A leucine near the start of the target chain sat at the centre of the modelled site, surrounded by binder side chains. The target was the ferredoxin subunit of the naphthalene 1,2-dioxygenase system from Cellvibrionales, and the binder was a 119-residue nanobody. Every structure and binding change below was computed, not measured.

Target sequence: MTTTTDTLIPAIDITDNKSVAVSLEGKNILICKSNGDYYAVDNQCTHQRAELTAGRIRNCYLACPLHGVRFDLRSGMPKGELTRVPLKTYPVSVAEDGNLHLVLD

Starting nanobody: QVQLQESGGGLVQAGGSLRLSCAASGSTFNLVGMGWYRQAPGKEREFVAAIVNYVRPVYRDSVKGRFTISRDNAKNTVYLQMNSLKPEDTAVYYCAAVELERLRLTYYWGQGTQVTVSS

The two are predicted to dock like this:
């Protein structure tokens, strides 16, 4: 059963290819924007548990700031050989007022 | 550190009005949103309304048209004008503030104010 968060997550003025971290229901979540769309993933790289905050985003790929492991924001799947474990992703919807709603498991 | 002070709750008859206030103090430079959540007995806390980026109001669908959120020009106080109140609006109302610092959102909560709407 999925749980949709009713916690305000403002669609703050996130520049494309930037991110912001938030703690929701005990989860450290990174909210990302790329190519005009929003994504949400666990804010912990699966290689060595570094936070992904301020990781570079390009064309829906997020690079871990520690060792540069890149993850597809759409699926969480990593590129390269440093890890095979995907990031957990959370579906994001944009409400009519511009706020974000996440589906938390 | 942000501290939130709520006021304005009380008992009112259905169809009546109340105005809630929430003042933020402390390290408020990085606040990017302030607003209201509510929790009725035996229910989960739910979003009610907020002002985002100092200017943009956001409402839960069930209160649109009845509730209005506004901000003081001093930038650290928000108000919730609640009109056409229904018994279903009975809850503890919590002020919340959202801070953005170093790319992280942090939530702060008030202690709550009771709103009771009688039939």
């Amino acid at each position: 059963m999925t749980t949709t968060t009713d916690t305000l997550i403002p669609a703050i003025d996130i520049t494309d290819n930037k991110s912001v971290a938030v703690s929701l229901e005990g989860k450290n979540i990174l909210i990302c924007k790329s190519n005009g769309d929003y994504y949400a993933v666990d804010n912990q790289c699966t290689h060595q548990r570094a936070e992904l905050t301020a990781g570079r985003i390009r064309n829906c790929y997020l690079a871990c700031p520690l060792h540069g492991v890149r993850f597809d924001l759409r699926s969480g799947m990593p590129k390269g050989e440093l890890t095979r474990v995907p990031l957990k992703t959370y579906p994001v919807s944009v409400a009519e007022d511009g706020n974000l709603h996440l589906v938390l498991d | 550190q942000v501290q939130l002070q709520e006021s304005g709750g009380g008992l009112v008859q259905a169809g009546g009005s109340l105005r809630l206030s929430c003042a933020a103090s402390g390290s408020t430079f990085n606040l990017v949103g302030m607003g209201w959540y509510r929790q009725a007995p035996g229910k989960e806390r739910e979003f009610v309304a907020a002002i985002v980026n100092y200017v943009r109001p956001v409402y839960r669908d069930s209160v649109k048209g009845r509730f209005t959120i506004s901000r003081d020009n001093a930038k650290n106080t928000v108000y919730l004008q609640m009109n056409s109140l229904k018994p279903e609006d009975t809850a503890v109302y919590y002020c919340a503030a959202v801070e953005l610092e170093r790319l992280r959102l942090t939530y702060y909560w008030g202690q709550g104010t009771q709103v009771t709407v009688s039939s």

Numbering runs sequentially along each chain rather than by an antibody scheme. That leucine, target L8, met the binder's framework Y37 and F47, CDR2 A50 and V52, and CDR3 Y107. Nearby, CDR3 ran along the target strand containing V20, A21 and V22. Each mutant was built on and compared with the current lead, initially this starting design.

## Mutant 1: Y59F

On this prediction, Y59F would leave binding about the same. The CDR2 tyrosine only grazed target D97, and phenylalanine made no lasting contact, so the hydroxyl apparently contributed little. The substitution was not kept.

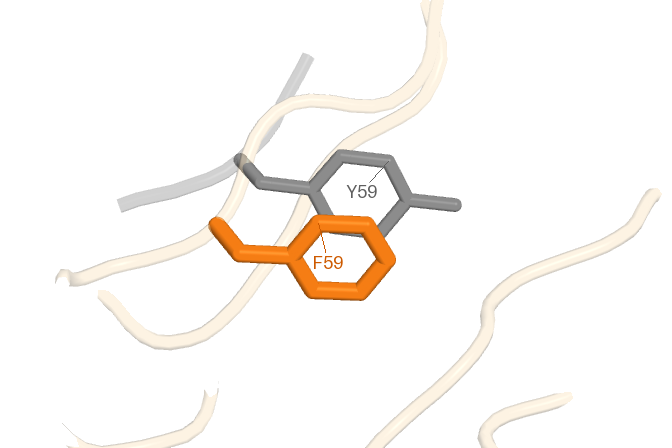
Y59F, with the old side chain gray and the new one orange; target residues, blue in close-ups, are too distant to appear here. Here and below, any dashes link polar atoms that lie close in one sampled model; the text counts only contacts that most of the models share.

## Mutant 2: L103I

L103I was flagged as probably binding far more loosely than the current lead. In CDR3, L103 formed a backbone hydrogen bond with target A21 and rested against target T53 and A54. The mutant could not be placed reliably. Isoleucine branches closer to the backbone, which may have hindered that fit.

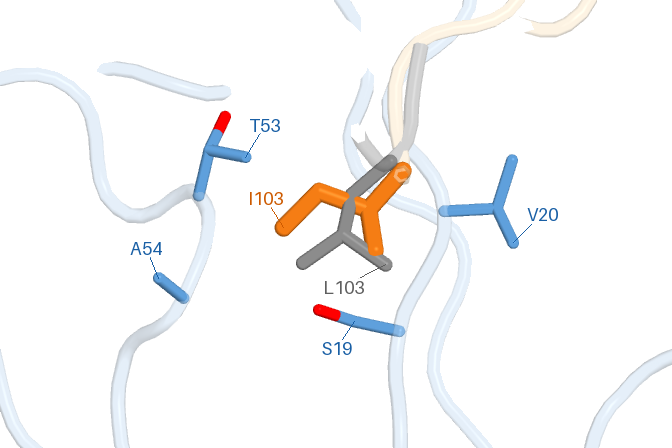
L103I beside target S19, V20, T53 and A54.

## Mutant 3: N53H and R56Q

N53H and R56Q were evaluated together, and the predicted effect on binding was favorable. In CDR2, N53 had only brushed target I12, whereas histidine lay against target D13 and hydrogen-bonded to it. Q56 gave up the arginine's bond to the target A11 backbone. Binder V32 and L100 also reached target D13, and binder Y37 traded contact with target T7 for a bond to the target D6 backbone.

A hydrogen-bond donor suits an aspartate, but neither substitution was tested alone. Both were carried forward in the new lead.

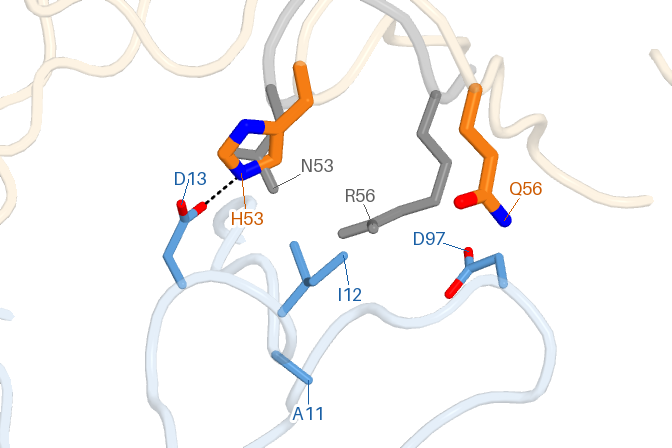
N53H and R56Q with target A11, I12, D13 and D97.

## Mutant 4: Y107F

For the binder carrying Y107F, predicted association was strongly disfavored relative to the current lead. Phenylalanine preserved this CDR3 residue's contacts with target T7, L8 and V22 but lost the hydrogen bond to the target L8 backbone. Binder L100 also left target D13. Since only a hydroxyl was removed, its bond was probably an important anchor.

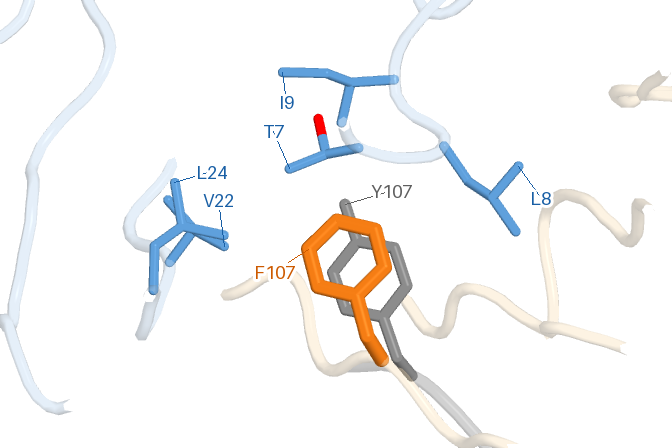
Y107F among target T7, L8, I9, V22 and L24.

## Mutant 5: Y107M

The computed binding verdict on Y107M was much worse. Methionine offered neither the ring that lay against target T7, L8 and V22 nor the hydroxyl, and no dependable complex emerged. A flexible hydrophobic chain seemed insufficient here.

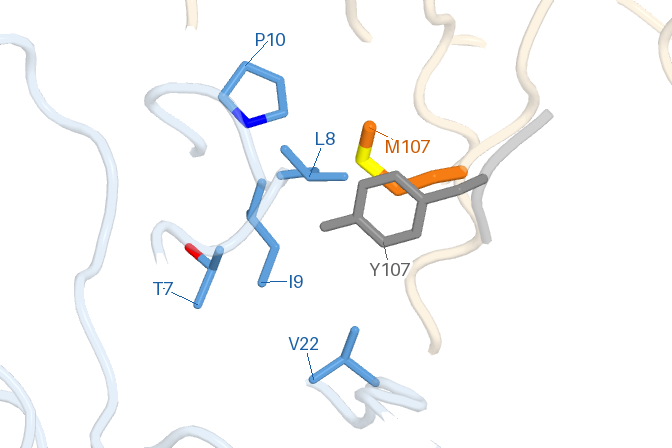
Y107M with target T7, L8, I9, P10 and V22.

## Mutant 6: R104L

As modelled, R104L would make binding far weaker. The CDR3 arginine had touched target A21, hydrogen-bonded to target N28 and formed a salt bridge with target E51. Leucine can make neither polar interaction, a likely reason why the mutant's placement was uncertain.

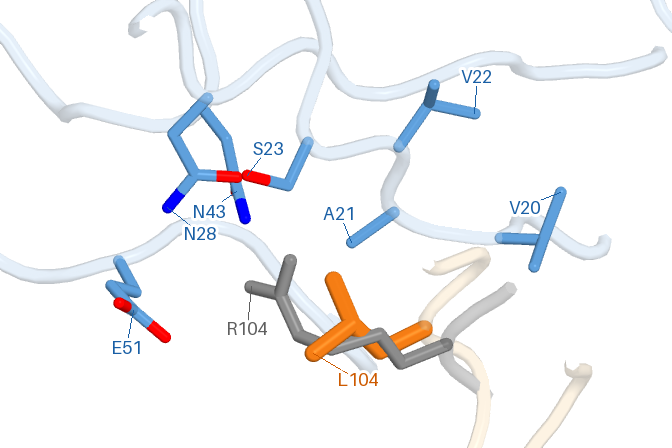
R104L near target A21, S23, N28 and E51.

## Mutant 7: Q56K and V98Y

The pair Q56K and V98Y was predicted to bind much more loosely than the current lead. Position 56 had no stable contact before or after. In CDR3, V98 had skimmed target L8, and tyrosine reached both target L8 and P10. However, binder H53 lost its bond to target D13, and binder Y37 its bond to target D6. The larger ring may have displaced its neighbours, though the lysine's effect was not separated.

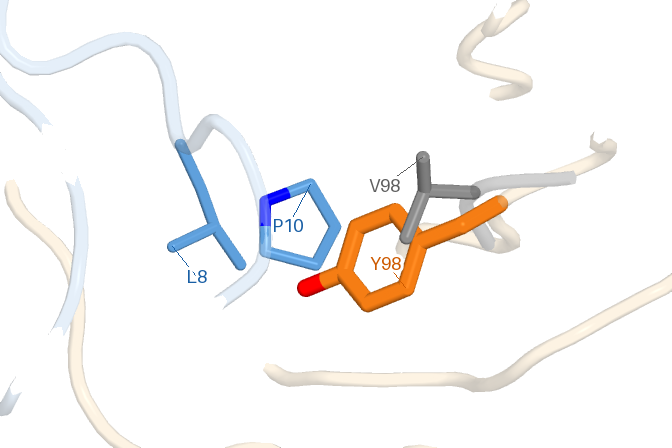
V98Y beside target L8 and P10.

## Mutant 8: H53F and L100Y

When H53F and L100Y were evaluated, the computed call was strongly unfavorable. F53 lost the histidine's hold on target D13. In CDR3, Y100 kept target V20 but exchanged target D13 for I12, and binder V32 also left the aspartate. New bonds from binder R104 and L105 to target S23 apparently did not compensate. Neither substitution could be blamed individually.

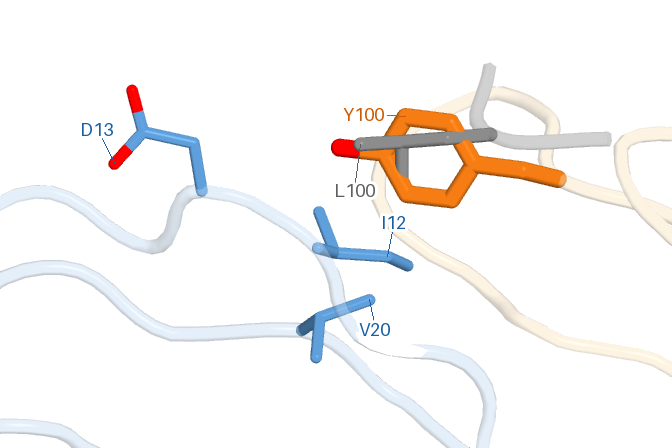
L100Y with target I12, D13 and V20.

## Mutant 9: G33M and Y54K

With G33M and Y54K, modelled association was heavily disfavored relative to the current lead. In CDR1, methionine reached target L8 and P10, where glycine had made no lasting contact. CDR2 position 54 held no target residue as either tyrosine or lysine. The binder shifted, losing contacts that included its V32 with target D13 and its A50 with target L8. This mutant alone could not show which substitution was responsible.

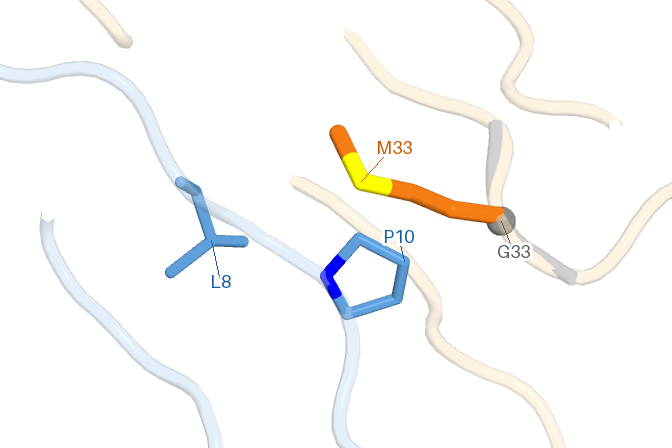
G33M near target L8 and P10, with the old binder laid onto the new pose.

## Mutant 10: L103G

For L103G, the verdict was a large drop in predicted binding. Glycine removed the side chain that had met target T53 and A54, and no trustworthy arrangement was found. Its flexibility may also have loosened the backbone pairing with target A21.

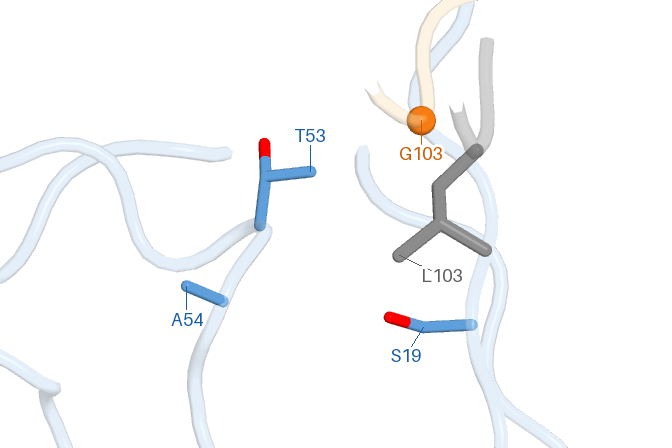
L103G beside target S19, T53 and A54.

## Mutant 11: L100K

On this prediction, L100K would weaken binding greatly. Leucine had lain against target D13 and V20, whereas the lysine mutant had no convincing placement. Despite the nearby aspartate, a charge may have been costly beside the nonpolar valine.

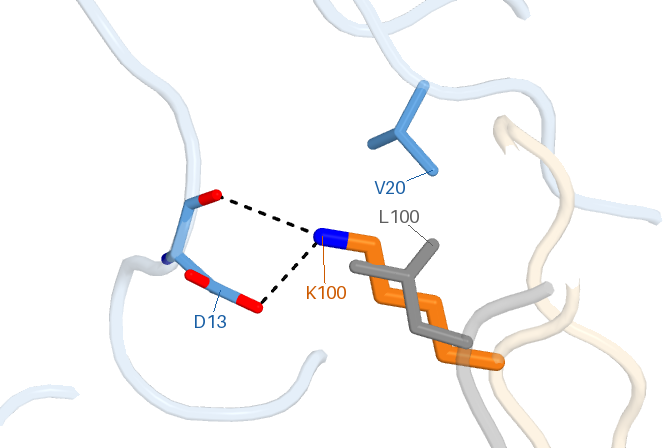
L100K with target D13 and V20.

## Mutant 12: V58Y and R102H

V58Y with R102H was flagged as probably indistinguishable from the current lead. In CDR2, tyrosine kept the valine's contact with target D97 and added target L8 and N99. CDR3 position 102 only grazed target T53 either way, and binder H53 lost its close packing with target D13. The broader contact at 58 brought no evident gain in this pair, and neither substitution was kept.

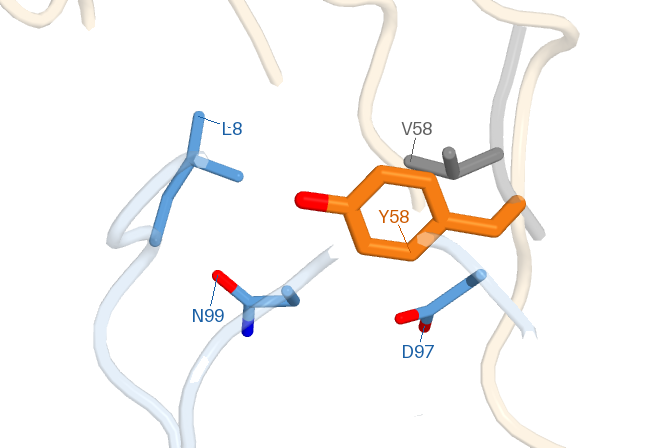
V58Y among target L8, D97 and N99.

## Mutant 13: A50R and H53K

Evaluation of A50R with H53K gave a strongly unfavorable binding prediction. Arginine exchanged the alanine's contact with target L8 for target P10, and hydrogen-bonded to target N99 and the target D97 backbone. K53 did not engage target D13, despite the complementary charge, and binder Y37 lost its bonds to the target D6 and L8 backbone. The new bonds seemed a poor trade for the old, although the two substitutions were not separated.

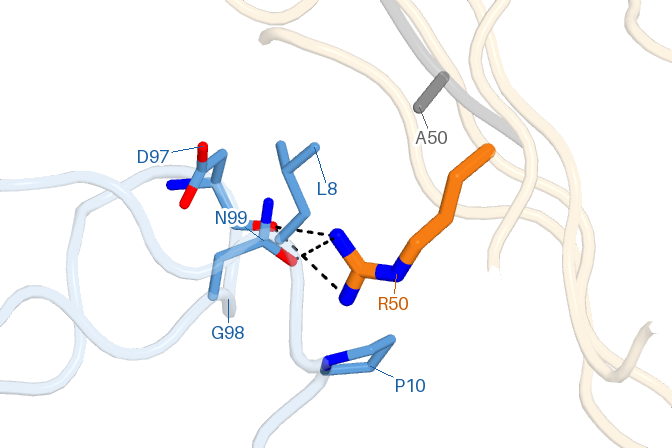
A50R with target L8, P10, D97, G98 and N99.

## Mutant 14: L105I

The modelled verdict on L105I was sharply worsened binding. In CDR3, L105 had nestled against target V20 and V22 while its backbone paired with target A21. The isoleucine mutant could not be positioned with confidence. As at 103, side-chain shape appeared to matter beyond hydrophobicity.

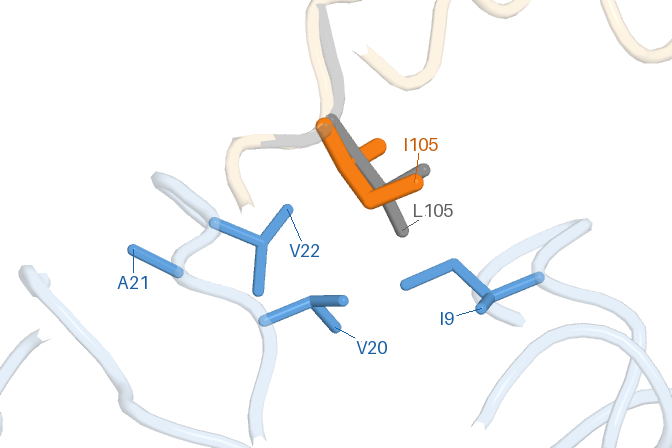
L105I beside target I9, V20, A21 and V22.

## Mutant 15: G33M

On this prediction, G33M alone would make binding stronger. Methionine again reached target L8 and P10, plausibly filling nonpolar space that glycine left empty. The binder shifted, and its framework E44 met target T3 and hydrogen-bonded to target T4. Binder V32 lost target D13, binder A50 lost target L8, and binder Y37 lost its bond to target D6.

Mutant 9 shared those losses, so they were unlikely to explain its result. The comparison instead implicated Y54K, at least alongside M33, although contacts at 54 offered no reason. G33M was carried forward in the new lead.

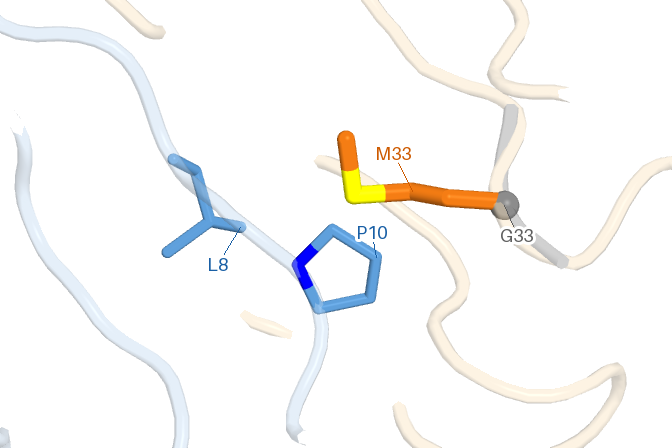
G33M against target L8 and P10, with the old binder superimposed on the new pose.

## Mutant 16: Q56N and V98F

For the binder carrying Q56N and V98F, predicted association fell far below that of the current lead. Q56 had lightly touched target D97 and N99, and V98 target P10, but the mutant yielded no reliable complex. Together with mutant 7, this suggested little room for a ring at 98, though position 56 changed both times.

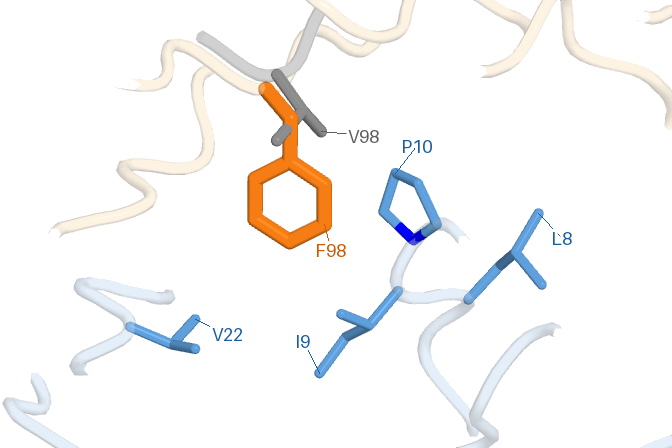
V98F near target L8, I9, P10 and V22.

## Mutant 17: Y107M

The computed verdict on Y107M, now in the M33 background, was again much worse binding. Here Y107 had contacted target T7, I9, V22 and L24, bonded to the target L8 backbone, and paired its own backbone with target S23. Methionine maintained none of this. The binder moved, and its Y37 lost the bond to target L8, consistent with Y107 holding the wider interface in place.

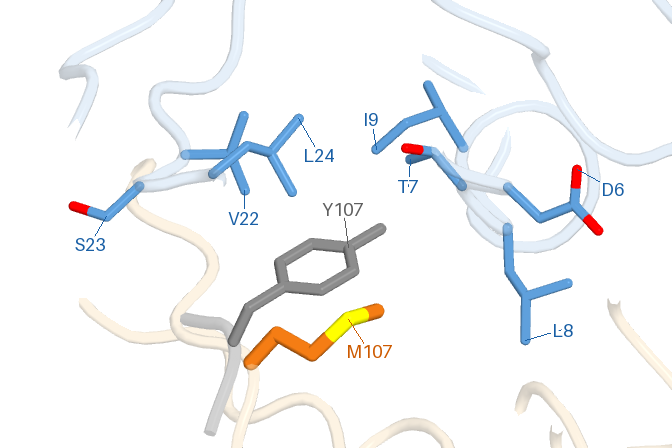
Y107M among target T7, L8, I9, V22, S23 and L24.

## Mutant 18: L103G

As modelled on the current lead, L103G would make binding far weaker. The leucine's only persistent contact in this pose was its backbone bond with target A21, which glycine retained, so local contacts did not explain the drop. Farther away, binder E44 lost target T3 and T4, perhaps because a more flexible loop changed how the binder sat.

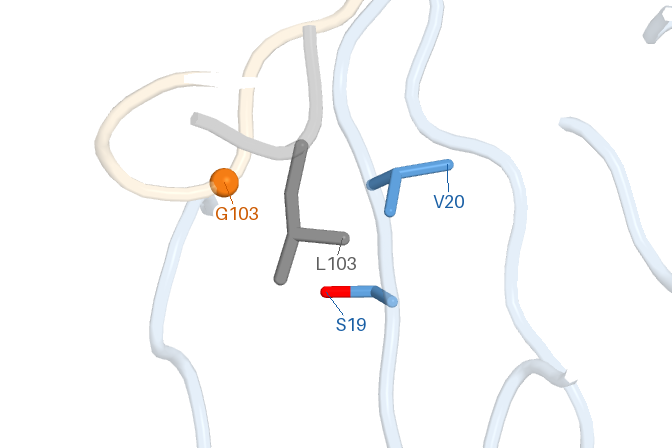
L103G beside target S19 and V20.

## Mutant 19: R104K

R104K was flagged, in prediction, as far looser than the current lead. Lysine still touched target A21 but lost the hydrogen bonds to target S23 and N28 and the salt bridge with target E51. Charge alone seemed inadequate: arginine's broad guanidinium group can reach several partners at once more readily than lysine's single amine.

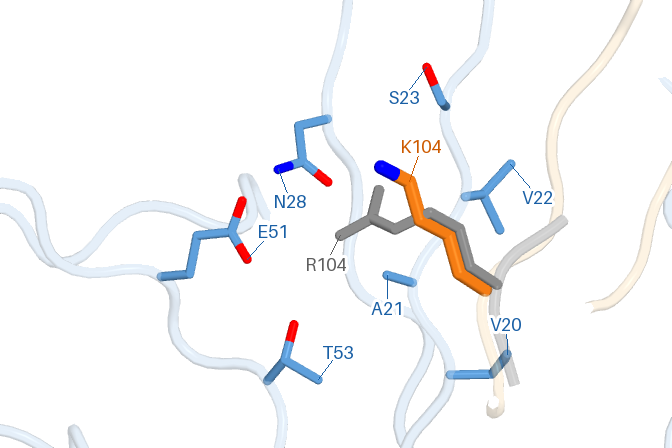
R104K with target A21, S23, N28 and E51.

## The final design

The best design overall was mutant 15, carrying G33M, N53H and R56Q. It was predicted to bind far better than the start, and its interface was modelled with confidence.

Final nanobody: QVQLQESGGGLVQAGGSLRLSCAASGSTFNLVMMGWYRQAPGKEREFVAAIVHYVQPVYRDSVKGRFTISRDNAKNTVYLQMNSLKPEDTAVYYCAAVELERLRLTYYWGQGTQVTVSS

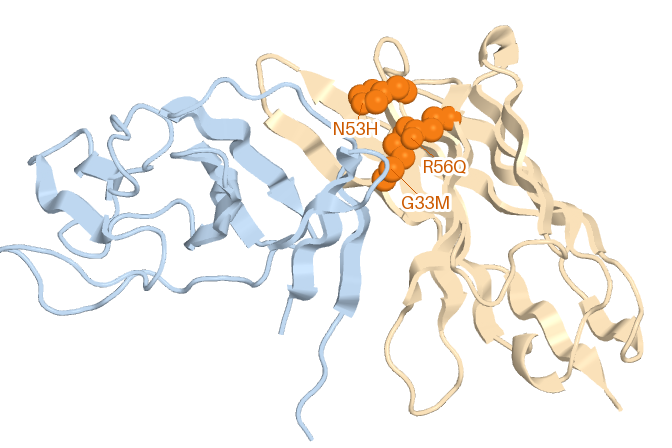
The final complex, with the target pale blue, the binder pale orange and the side chains that differ from the start as orange spheres.

## What this target wants

The predictions favored a CDR3 that pairs its backbone with target A21 and S23 through binder positions 103, 105 and 107. Leucine was preferred to isoleucine at 103 and 105, and to glycine at 103. Position 104 called for arginine, linking target S23, N28 and E51. Position 107 called for tyrosine, with its ring against target I9, V22 and L24 and its hydroxyl available to the target L8 backbone.

Around target L8 and P10, the models favored nonpolar cover from binder M33, alongside F47, V52 and V58. Binder Y37 bonded to the target L8 backbone, while framework E44 and R45 met target T4 and E25, respectively. Binder H53 and Q56 were favored as a pair, with the histidine finally bonding to the target A11 backbone rather than to D13.

Y59F and the V58Y and R102H pair were tolerated without predicted gain. The predictions argued against lysine at binder position 100, or at 54 alongside M33. Less certainly, because they were tested only in pairs, they argued against rings at 98 or 100, arginine at 50, and phenylalanine or lysine at 53. Above all, they favored keeping binder L103, R104, L105 and Y107, where even conservative substitutions carried a large predicted cost.